Engineer: How does a nanobody grip exposed strands where acidic and basic side chains sit among small nonpolar patches? That is the problem at this site on a lipocalin-like domain-containing protein from Cytophagales.

Target: MHTKYISGLVLTLFCLMGTTCRQAPEALDPFYDKTWLHAVEEDSAEVEVYRPNTYAFPPSRGRTGFSLSADGTFRLFTIAPTDGLEEHPGRWKKVKDDVLRIRFAAEQPEGFDLQIISLAPDLLKIKKVPTKAP

Starting nanobody: QVQLVESGGGLVRPGGSLRLSCAASGSISSFDSVGWYRQAPGKQRELVARIFSSGNTNYADSVKGRFTISRDNAKNAVYLQMNSLKPEDTAVYYCNAIDLDDPIKEYWGQGTQVTVSS

Predicted complex (target, then binder):
Amino acid sequence: MHTKYISGLVLTLFCLMGTTCRQAPEALDPFYDKTWLHAVEEDSAEVEVYRPNTYAFPPSRGRTGFSLSADGTFRLFTIAPTDGLEEHPGRWKKVKDDVLRIRFAAEQPEGFDLQIISLAPDLLKIKKVPTKAP
Amino acid sequence: QVQLVESGGGLVRPGGSLRLSCAASGSISSFDSVGWYRQAPGKQRELVARIFSSGNTNYADSVKGRFTISRDNAKNAVYLQMNSLKPEDTAVYYCNAIDLDDPIKEYWGQGTQVTVSS
């Protein structure tokens, strides 16, 4: 009668003390369901800065961007002088805790690795590392 | 399995028009994108136009302003309207569909010949 109740209370209390662990979002949750646009004016060294397309960007001719979905899809948006926006569909996979590998349909454009420097709902800092040619 | 069938090719004089159609055995709306490629004799196959589920489109520079890709979900088809045709547009035109599953899947039609000749 006595020992079983104490064990249950200890587990419950440990879970409550670990509230951040229980309620912590997936490491990539802030990525999803938005279009990230290159805030090139905030770049430093090899670190590229991205903000959601809802951000009040200063005027520009256009911005490269991308989106990720939890189902593993990746979309790159580029600006072409002749057709404006171009879309390049592909997929992403996590290859390290902080590195995503991007590969595109028909190998066009060439894939790359995306190293996450910091990820918040309204601010993303990355390094792009070219994927070595096979 | 998914099958793509092109139609609407043929012989046309320079300055003429043709409309290509791509029909799918499954739902065309289930693909991430559908596009048209072409291959002239002795050349590599090249993208002509692609329409995405978002409604975005990509065009080759050589056809921009002359060709229009469109999707009609009710007719389960993708069209390529080709206007102001030139001899250099002569090629076999292929329909291509991309499914962004893991792994990425591509489907190709058999091709339809377009010949632009005086």
């Amino acid at each position: 009668m006595h020992t079983k109740y104490i064990s249950g209370l200890v587990l419950t209390l440990f879970c409550l003390m670990g509230t951040t662990c229980r309620q912590a979002p997936e490491a990539l949750d802030p990525f999803y369901d938005k279009t990230w646009l290159h805030a090139v004016e905030e770049d430093s060294a090899e670190v590229e800065v991205y903000r959601p397309n809802t951000y009040a960007f200063p005027p520009s001719r256009g911005r490269t961007g991308f989106s990720l979905s939890a189902d593993g899809t990746f979309r790159l948006f580029t600006i072409a002088p002749t057709d404006g926006l171009e879309e390049h569909p592909g997929r992403w996979k996590k290859v390290k805790d902080d590195v995503l590998r991007i590969r595109f349909a028909a190998e066009q454009p060439e894939g790359f690795d995306l190293q996450i420097i910091s990820l918040a709902p309204d601010l993303l800092k990355i390094k792009k590392v070219p994927t070595k040619a096979p | 399995q998914v099958q793509l069938v092109e139609s609407g090719g043929g012989l046309v004089r320079p300055g003429g028009s043709l409309r290509l159609s791509c029909a799918a055995s499954g739902s065309i709306s289930s693909f991430d994108s559908v596009g048209w490629y072409r291959q002239a004799p002795g050349k590599q196959r090249e993208l002509v136009a692609r329409i995405f589920s978002s409604g975005n489109t990509n065009y080759a520079d050589s056809v921009k302003g002359r060709f229009t890709i469109s999707r009609d979900n009710a007719k389960n088809a993708v069209y390529l309207q080709m206007n102001s045709l030139k001899p250099e547009d002569t090629a076999v035109y292929y329909c291509n569909a991309i499914d962004l599953d893991d792994p990425i899947k591509e489907y190709w039609g058999q091709g339809t010949q377009v010949t632009v000749s005086s």

Analyst: Every structure and binding outcome here is computed, and no binder has been made or measured. Numbering is sequential along each chain. Initially, the binder's CDR1 meets target Arg75, CDR2 lies along Glu86 to Pro89, and CDR3 reaches Arg91 and Ala105. Each mutant is compared with the baseline, the best design so far.

Engineer: How would P103S+E106H change engagement with the target?

Analyst: It strengthens predicted engagement and becomes the baseline. In CDR3, Glu106 only grazes target Ala106, whereas His106 hydrogen-bonds to the backbone of target Ala105. Ser103 brushes target Arg103, where proline has no steady contact. Binder Asp102 also gains a salt bridge to target Arg91, though some nearby packing is lost. Neither substitution can be credited alone.

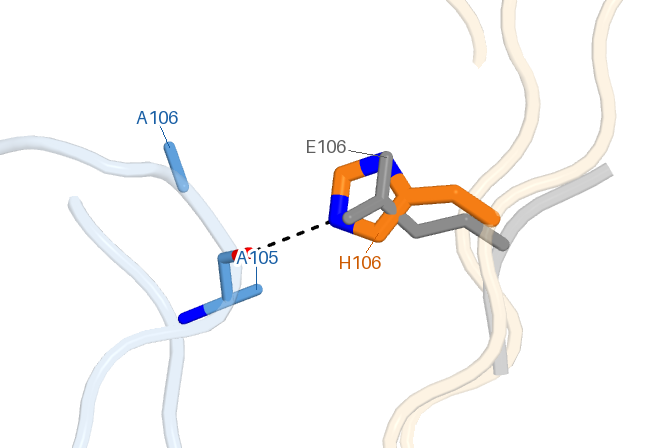
E106H beside target Ala105 and Ala106, with the old side chain gray, the new one orange and target residues blue. These views use one predicted model apiece and draw its polar contacts as dashes; the text goes by what most predictions agree on, which may be fewer bonds.

Engineer: Is D102G worth synthesizing for tighter binding?

Analyst: Yes, it is predicted to bind better, and it carries forward. This CDR3 position gives up its salt bridge to target Arg91 and its backbone hydrogen bond to target Arg103, and binder Leu100 loses some packing. The contacts don't explain the gain; perhaps glycine lets the loop relax.

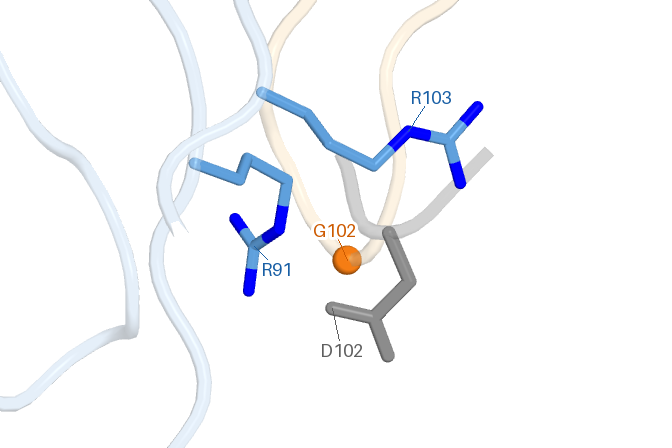
D102G with target Arg91 and Arg103.

Engineer: Is D32G something I'd regret ordering?

Analyst: Probably; predicted binding gets far worse. Asp32 in CDR1 forms a salt bridge with target Arg75, and with glycine there the binder cannot be placed reliably. That suggests this charge pair is an anchor.

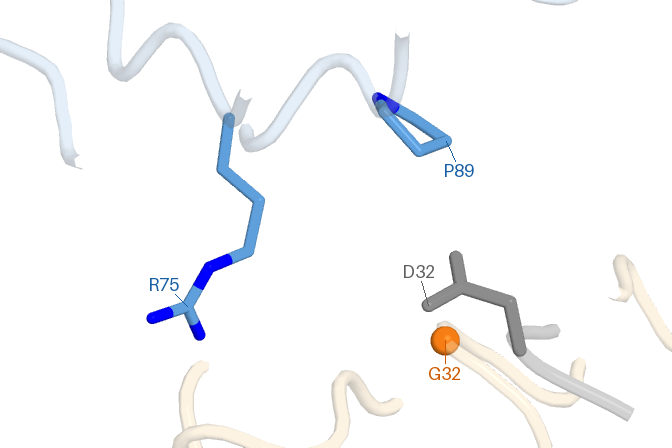
D32G with target Arg75 and Pro89.

Engineer: What does F52W+N58Y+Y59F+D101P do to engagement?

Analyst: It sharply weakens modelled engagement, leaving no dependable binding mode. In the baseline's CDR2, Phe52 rests against target Glu87 and Pro89, while Asn58 contacts target Glu86 and hydrogen-bonds to the Glu87 backbone. The other two positions make only glancing contact. Larger rings may not fit, but the cause isn't isolated.

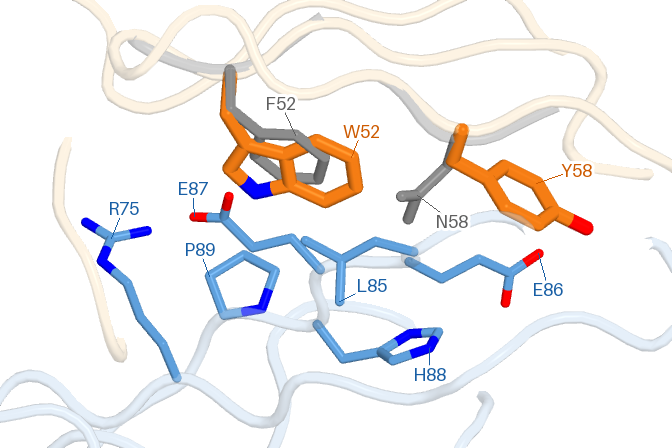
F52W+N58Y laid onto the earlier pose, with target Arg75 and Leu85 through Pro89.

Engineer: Is N58H alone worth making?

Analyst: No, it is expected to bind far worse, with no convincing docked arrangement. Asparagine's small amide suits a hydrogen bond to the target's strand backbone, and histidine's ring probably cannot reproduce that geometry.

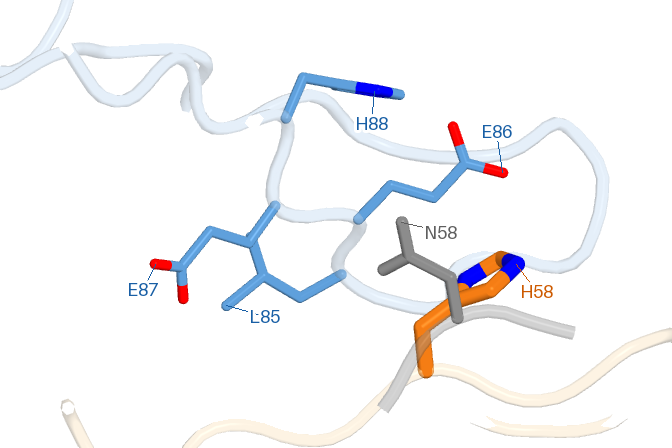
N58H with target Leu85 through His88.

Engineer: Would I regret ordering F31L+N56I?

Analyst: Not really; predicted binding is about the same, so the baseline stays. Asn56 in CDR2 hydrogen-bonds to target Glu87, whereas Ile56 lies against target Phe77, Leu85, Glu86 and Glu87. Binder Asp32 gains contact with target Pro89 but sits near the like-charged Glu87. These gains and costs may cancel. Position 31 in CDR1 has no steady contact either way.

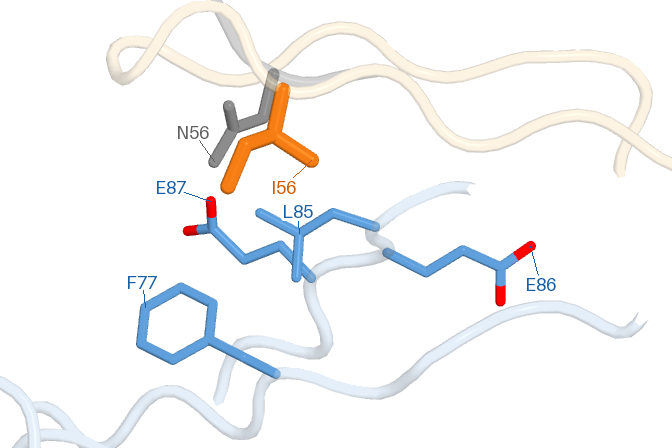
N56I with target Phe77, Leu85, Glu86 and Glu87.

Engineer: How would I98F+S103A affect engagement?

Analyst: Computed engagement falls steeply, and the binder's placement becomes uncertain. In CDR3, Ile98 sits against target Ala105, while Ser103 only skims target Arg91. The bulky ring is a plausible cause, though this pair cannot establish that.

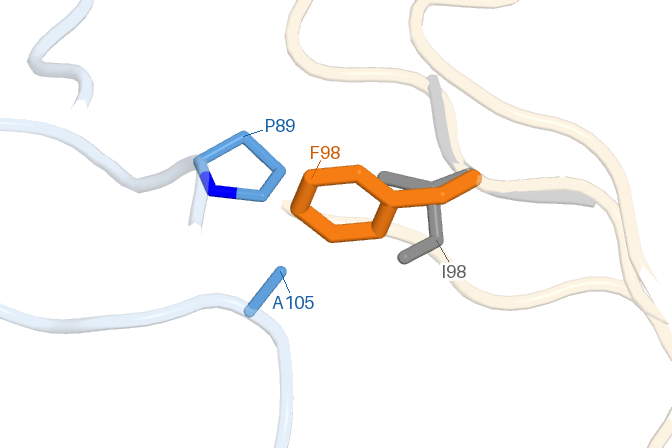
I98F laid onto the earlier pose, with target Pro89 and Ala105.

Engineer: Does F52L+T57S+N58K+I104V merit synthesis?

Analyst: No, predicted binding is far worse, with no trustworthy complex. It replaces the binder's Phe52 and Asn58 and shortens Ile104, which leans on target Arg91 and Ala105. Binder Thr57 is peripheral. The individual effects can't be separated.

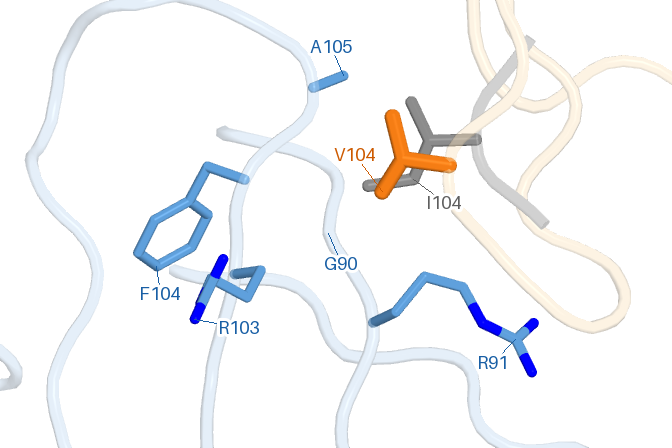
I104V with target Gly90, Arg91 and Arg103 through Ala105.

Engineer: Is F52T+G102D+S103P+K105N an order I'd regret?

Analyst: Probably; modelled binding is far worse, and no reliable pose emerges. The binder loses the Phe52 ring, reverses two accepted CDR3 substitutions and replaces Lys105, which has no steady contact. Lost packing and a stiffer loop could both contribute.

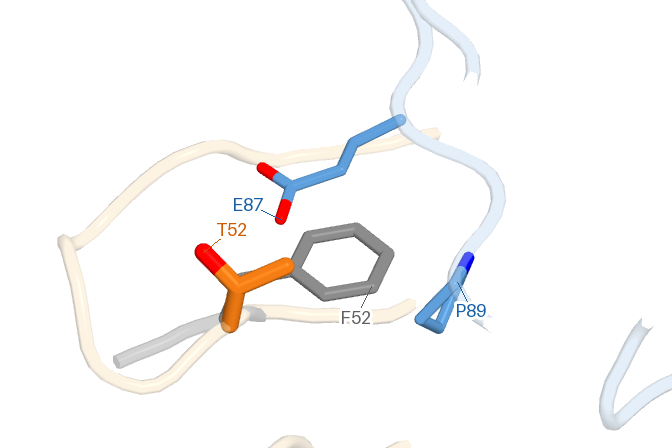
F52T laid onto the earlier pose, with target Glu87 and Pro89.

Engineer: How would T57I change engagement?

Analyst: It leaves predicted engagement about unchanged and isn't kept. Threonine and isoleucine at this CDR2 position both just graze target Leu85, so the extra nonpolar surface seems to find little to cover.

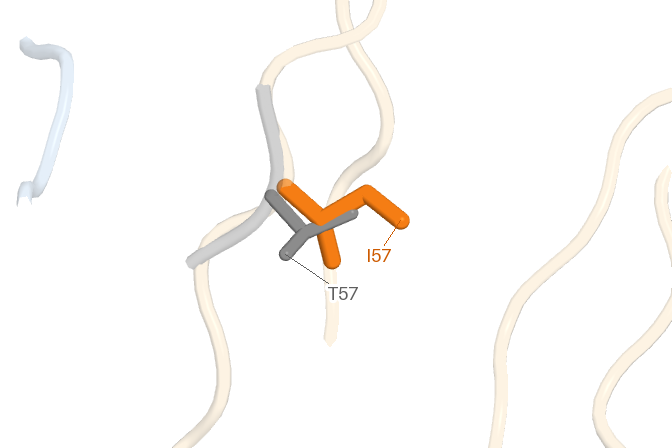
T57I, with no target residue near enough to draw.

Engineer: Is N58D+Y59H+L100T+H106F worth synthesizing?

Analyst: No, it is expected to bind far worse, and its placement is unresolved. Asp58 would put a negative charge near target Glu86 and Glu87. Phe106 lacks histidine's hydrogen-bonding nitrogens, and Thr100 shortens the leucine resting on target Thr73. Any of these might be responsible.

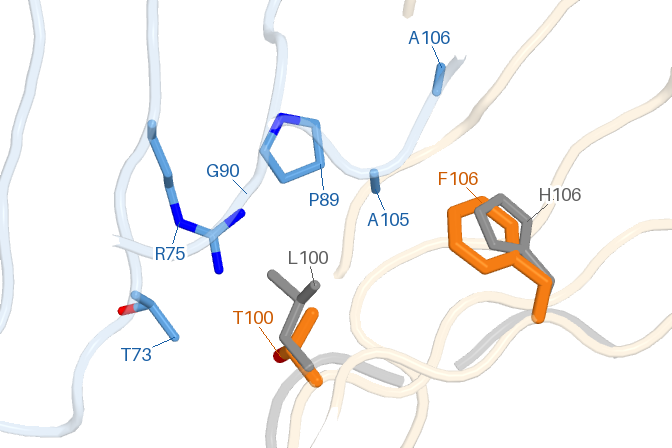
L100T+H106F laid onto the earlier pose, with target residues including Thr73, Pro89 and Ala105.

Engineer: Would I regret I98F by itself?

Analyst: Probably; predicted binding is far worse, again without a credible pose. This substitution therefore does harm without S103A. The space beside target Ala105 seems to suit a branched aliphatic chain better than a rigid ring.

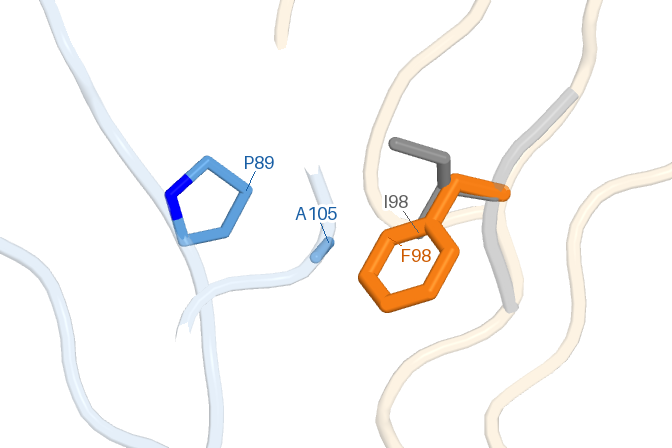
I98F alone laid onto the earlier pose, with target Pro89 and Ala105.

Engineer: What would F31L+N56I+T57I+Y59F do to engagement?

Analyst: It strengthens predicted engagement, and all four substitutions enter the baseline. Ile56 again trades a hydrogen bond for packing across target Phe77 and Leu85 through Glu87, and binder Leu100 regains contact with target Gly90. Leu31 has no steady contact, while Ile57 and Phe59, like their predecessors, merely brush target Leu85 and Glu86 respectively. Since F31L+N56I and T57I look neutral separately, the gain could come from Y59F or from the combination. The contacts don't settle which.

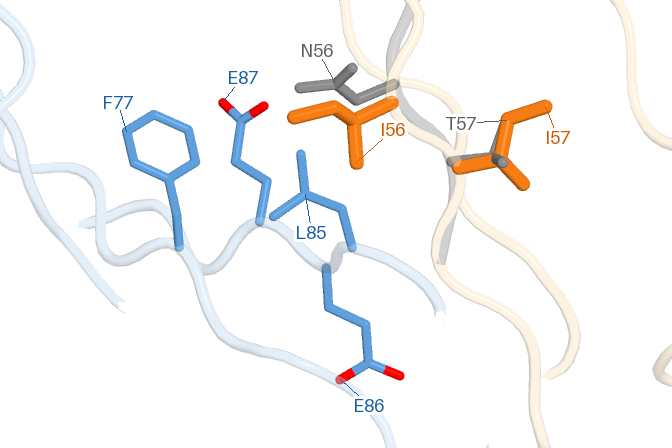
N56I+T57I with target Phe77, Leu85, Glu86 and Glu87.

Engineer: Is F52P+N58L+L100I+D101E worth making?

Analyst: No, predicted binding is far worse, with no clear fit. CDR2 loses the Phe52 ring and Asn58 amide. In CDR3, isoleucine reshapes the side chain resting on target Thr73 and Gly90, while glutamate lengthens one that hardly reaches target Arg91. No single substitution can be blamed.

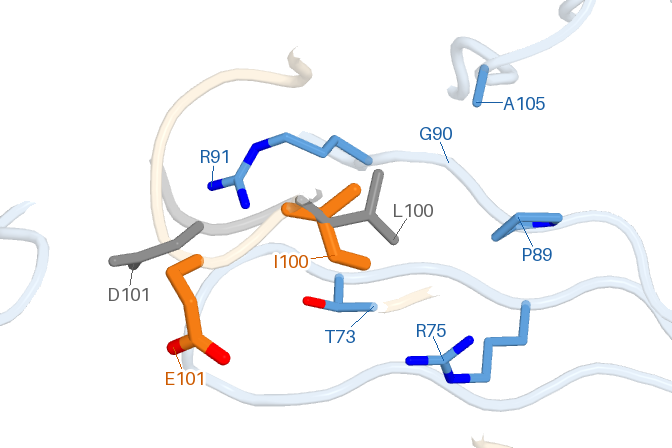
L100I+D101E laid onto the earlier pose, with target residues including Thr73, Gly90 and Arg91.

Engineer: Would I regret ordering D32Y?

Analyst: Probably; it is predicted to bind worse. Tyr32 hydrogen-bonds to target Arg75 and Glu87, lies against both and Pro89, and removes the close approach of like charges. However, the salt bridge goes, as does binder Leu100's contact with target Gly90. With glycine also doing poorly here, the negative charge appears more valuable than added contact.

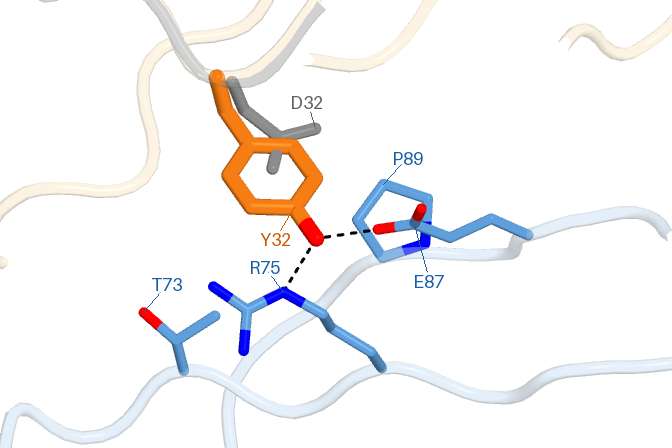
D32Y with target Thr73, Arg75, Glu87 and Pro89.

Engineer: How would F52T alone change engagement?

Analyst: It greatly weakens modelled engagement. Thr52 still touches target Glu87 and adds a hydrogen bond to it, but both this position and binder Asp32 lose their packing against target Pro89. Polar contacts apparently cannot replace a ring covering that proline.

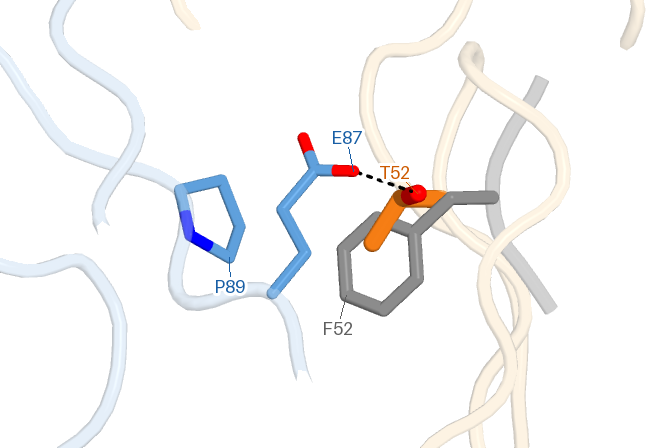
F52T with target Glu87 and Pro89.

Engineer: Is I98F+S103T worth synthesizing?

Analyst: No, it is expected to bind worse. Phe98 reaches target Pro89 as well as Ala105, and the backbone of binder Gly102 hydrogen-bonds to target Arg91, while Thr103 loses serine's faint contact there. The contacts don't explain the decline, but every Phe98 mutant fares poorly, suggesting crowding.

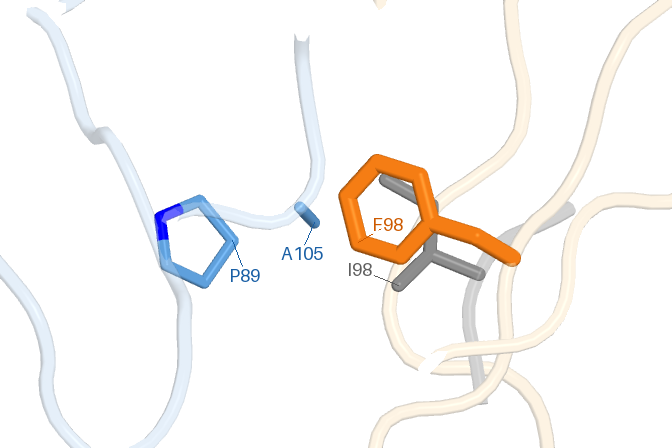
I98F with target Pro89 and Ala105.

Engineer: Which design comes out best?

Analyst: The one carrying F31L+N56I+T57I+Y59F+D102G+P103S+E106H. It is predicted to bind far better than the start, with a confidently modelled interface.

Final nanobody: QVQLVESGGGLVRPGGSLRLSCAASGSISSLDSVGWYRQAPGKQRELVARIFSSGIINFADSVKGRFTISRDNAKNAVYLQMNSLKPEDTAVYYCNAIDLDGSIKHYWGQGTQVTVSS

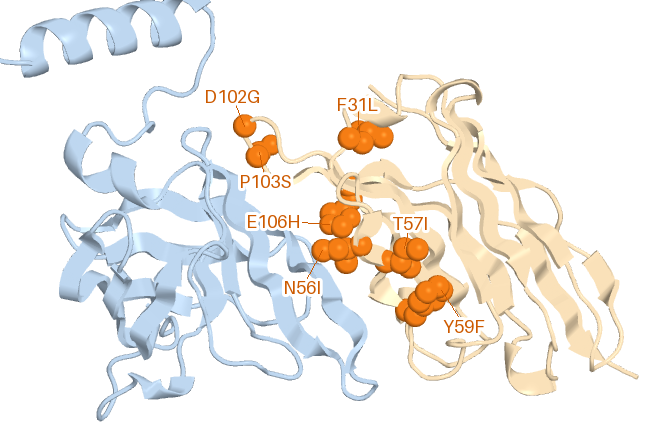
The final complex, with the target pale blue, the binder pale orange and side chains that differ from the start as orange spheres.

Engineer: What does this target want from a binder?

Analyst: The predictions favor an acidic Asp32 facing target Arg75, the Phe52 ring over target Pro89, the small Asn58 amide at the target's Glu87 backbone, and aliphatic Ile98 beside target Ala105. They also favor glycine at binder position 102. Nonpolar Ile56 near target Phe77 and hydrogen-bonding His106 have support only in combinations, while binder Ser54, Lys64, Leu100 and Ile104 make contacts whose individual worth is unknown. They disfavor removing the charge at 32, shrinking 52, replacing the amide at 58 or putting a ring at 98, even when new contacts appear.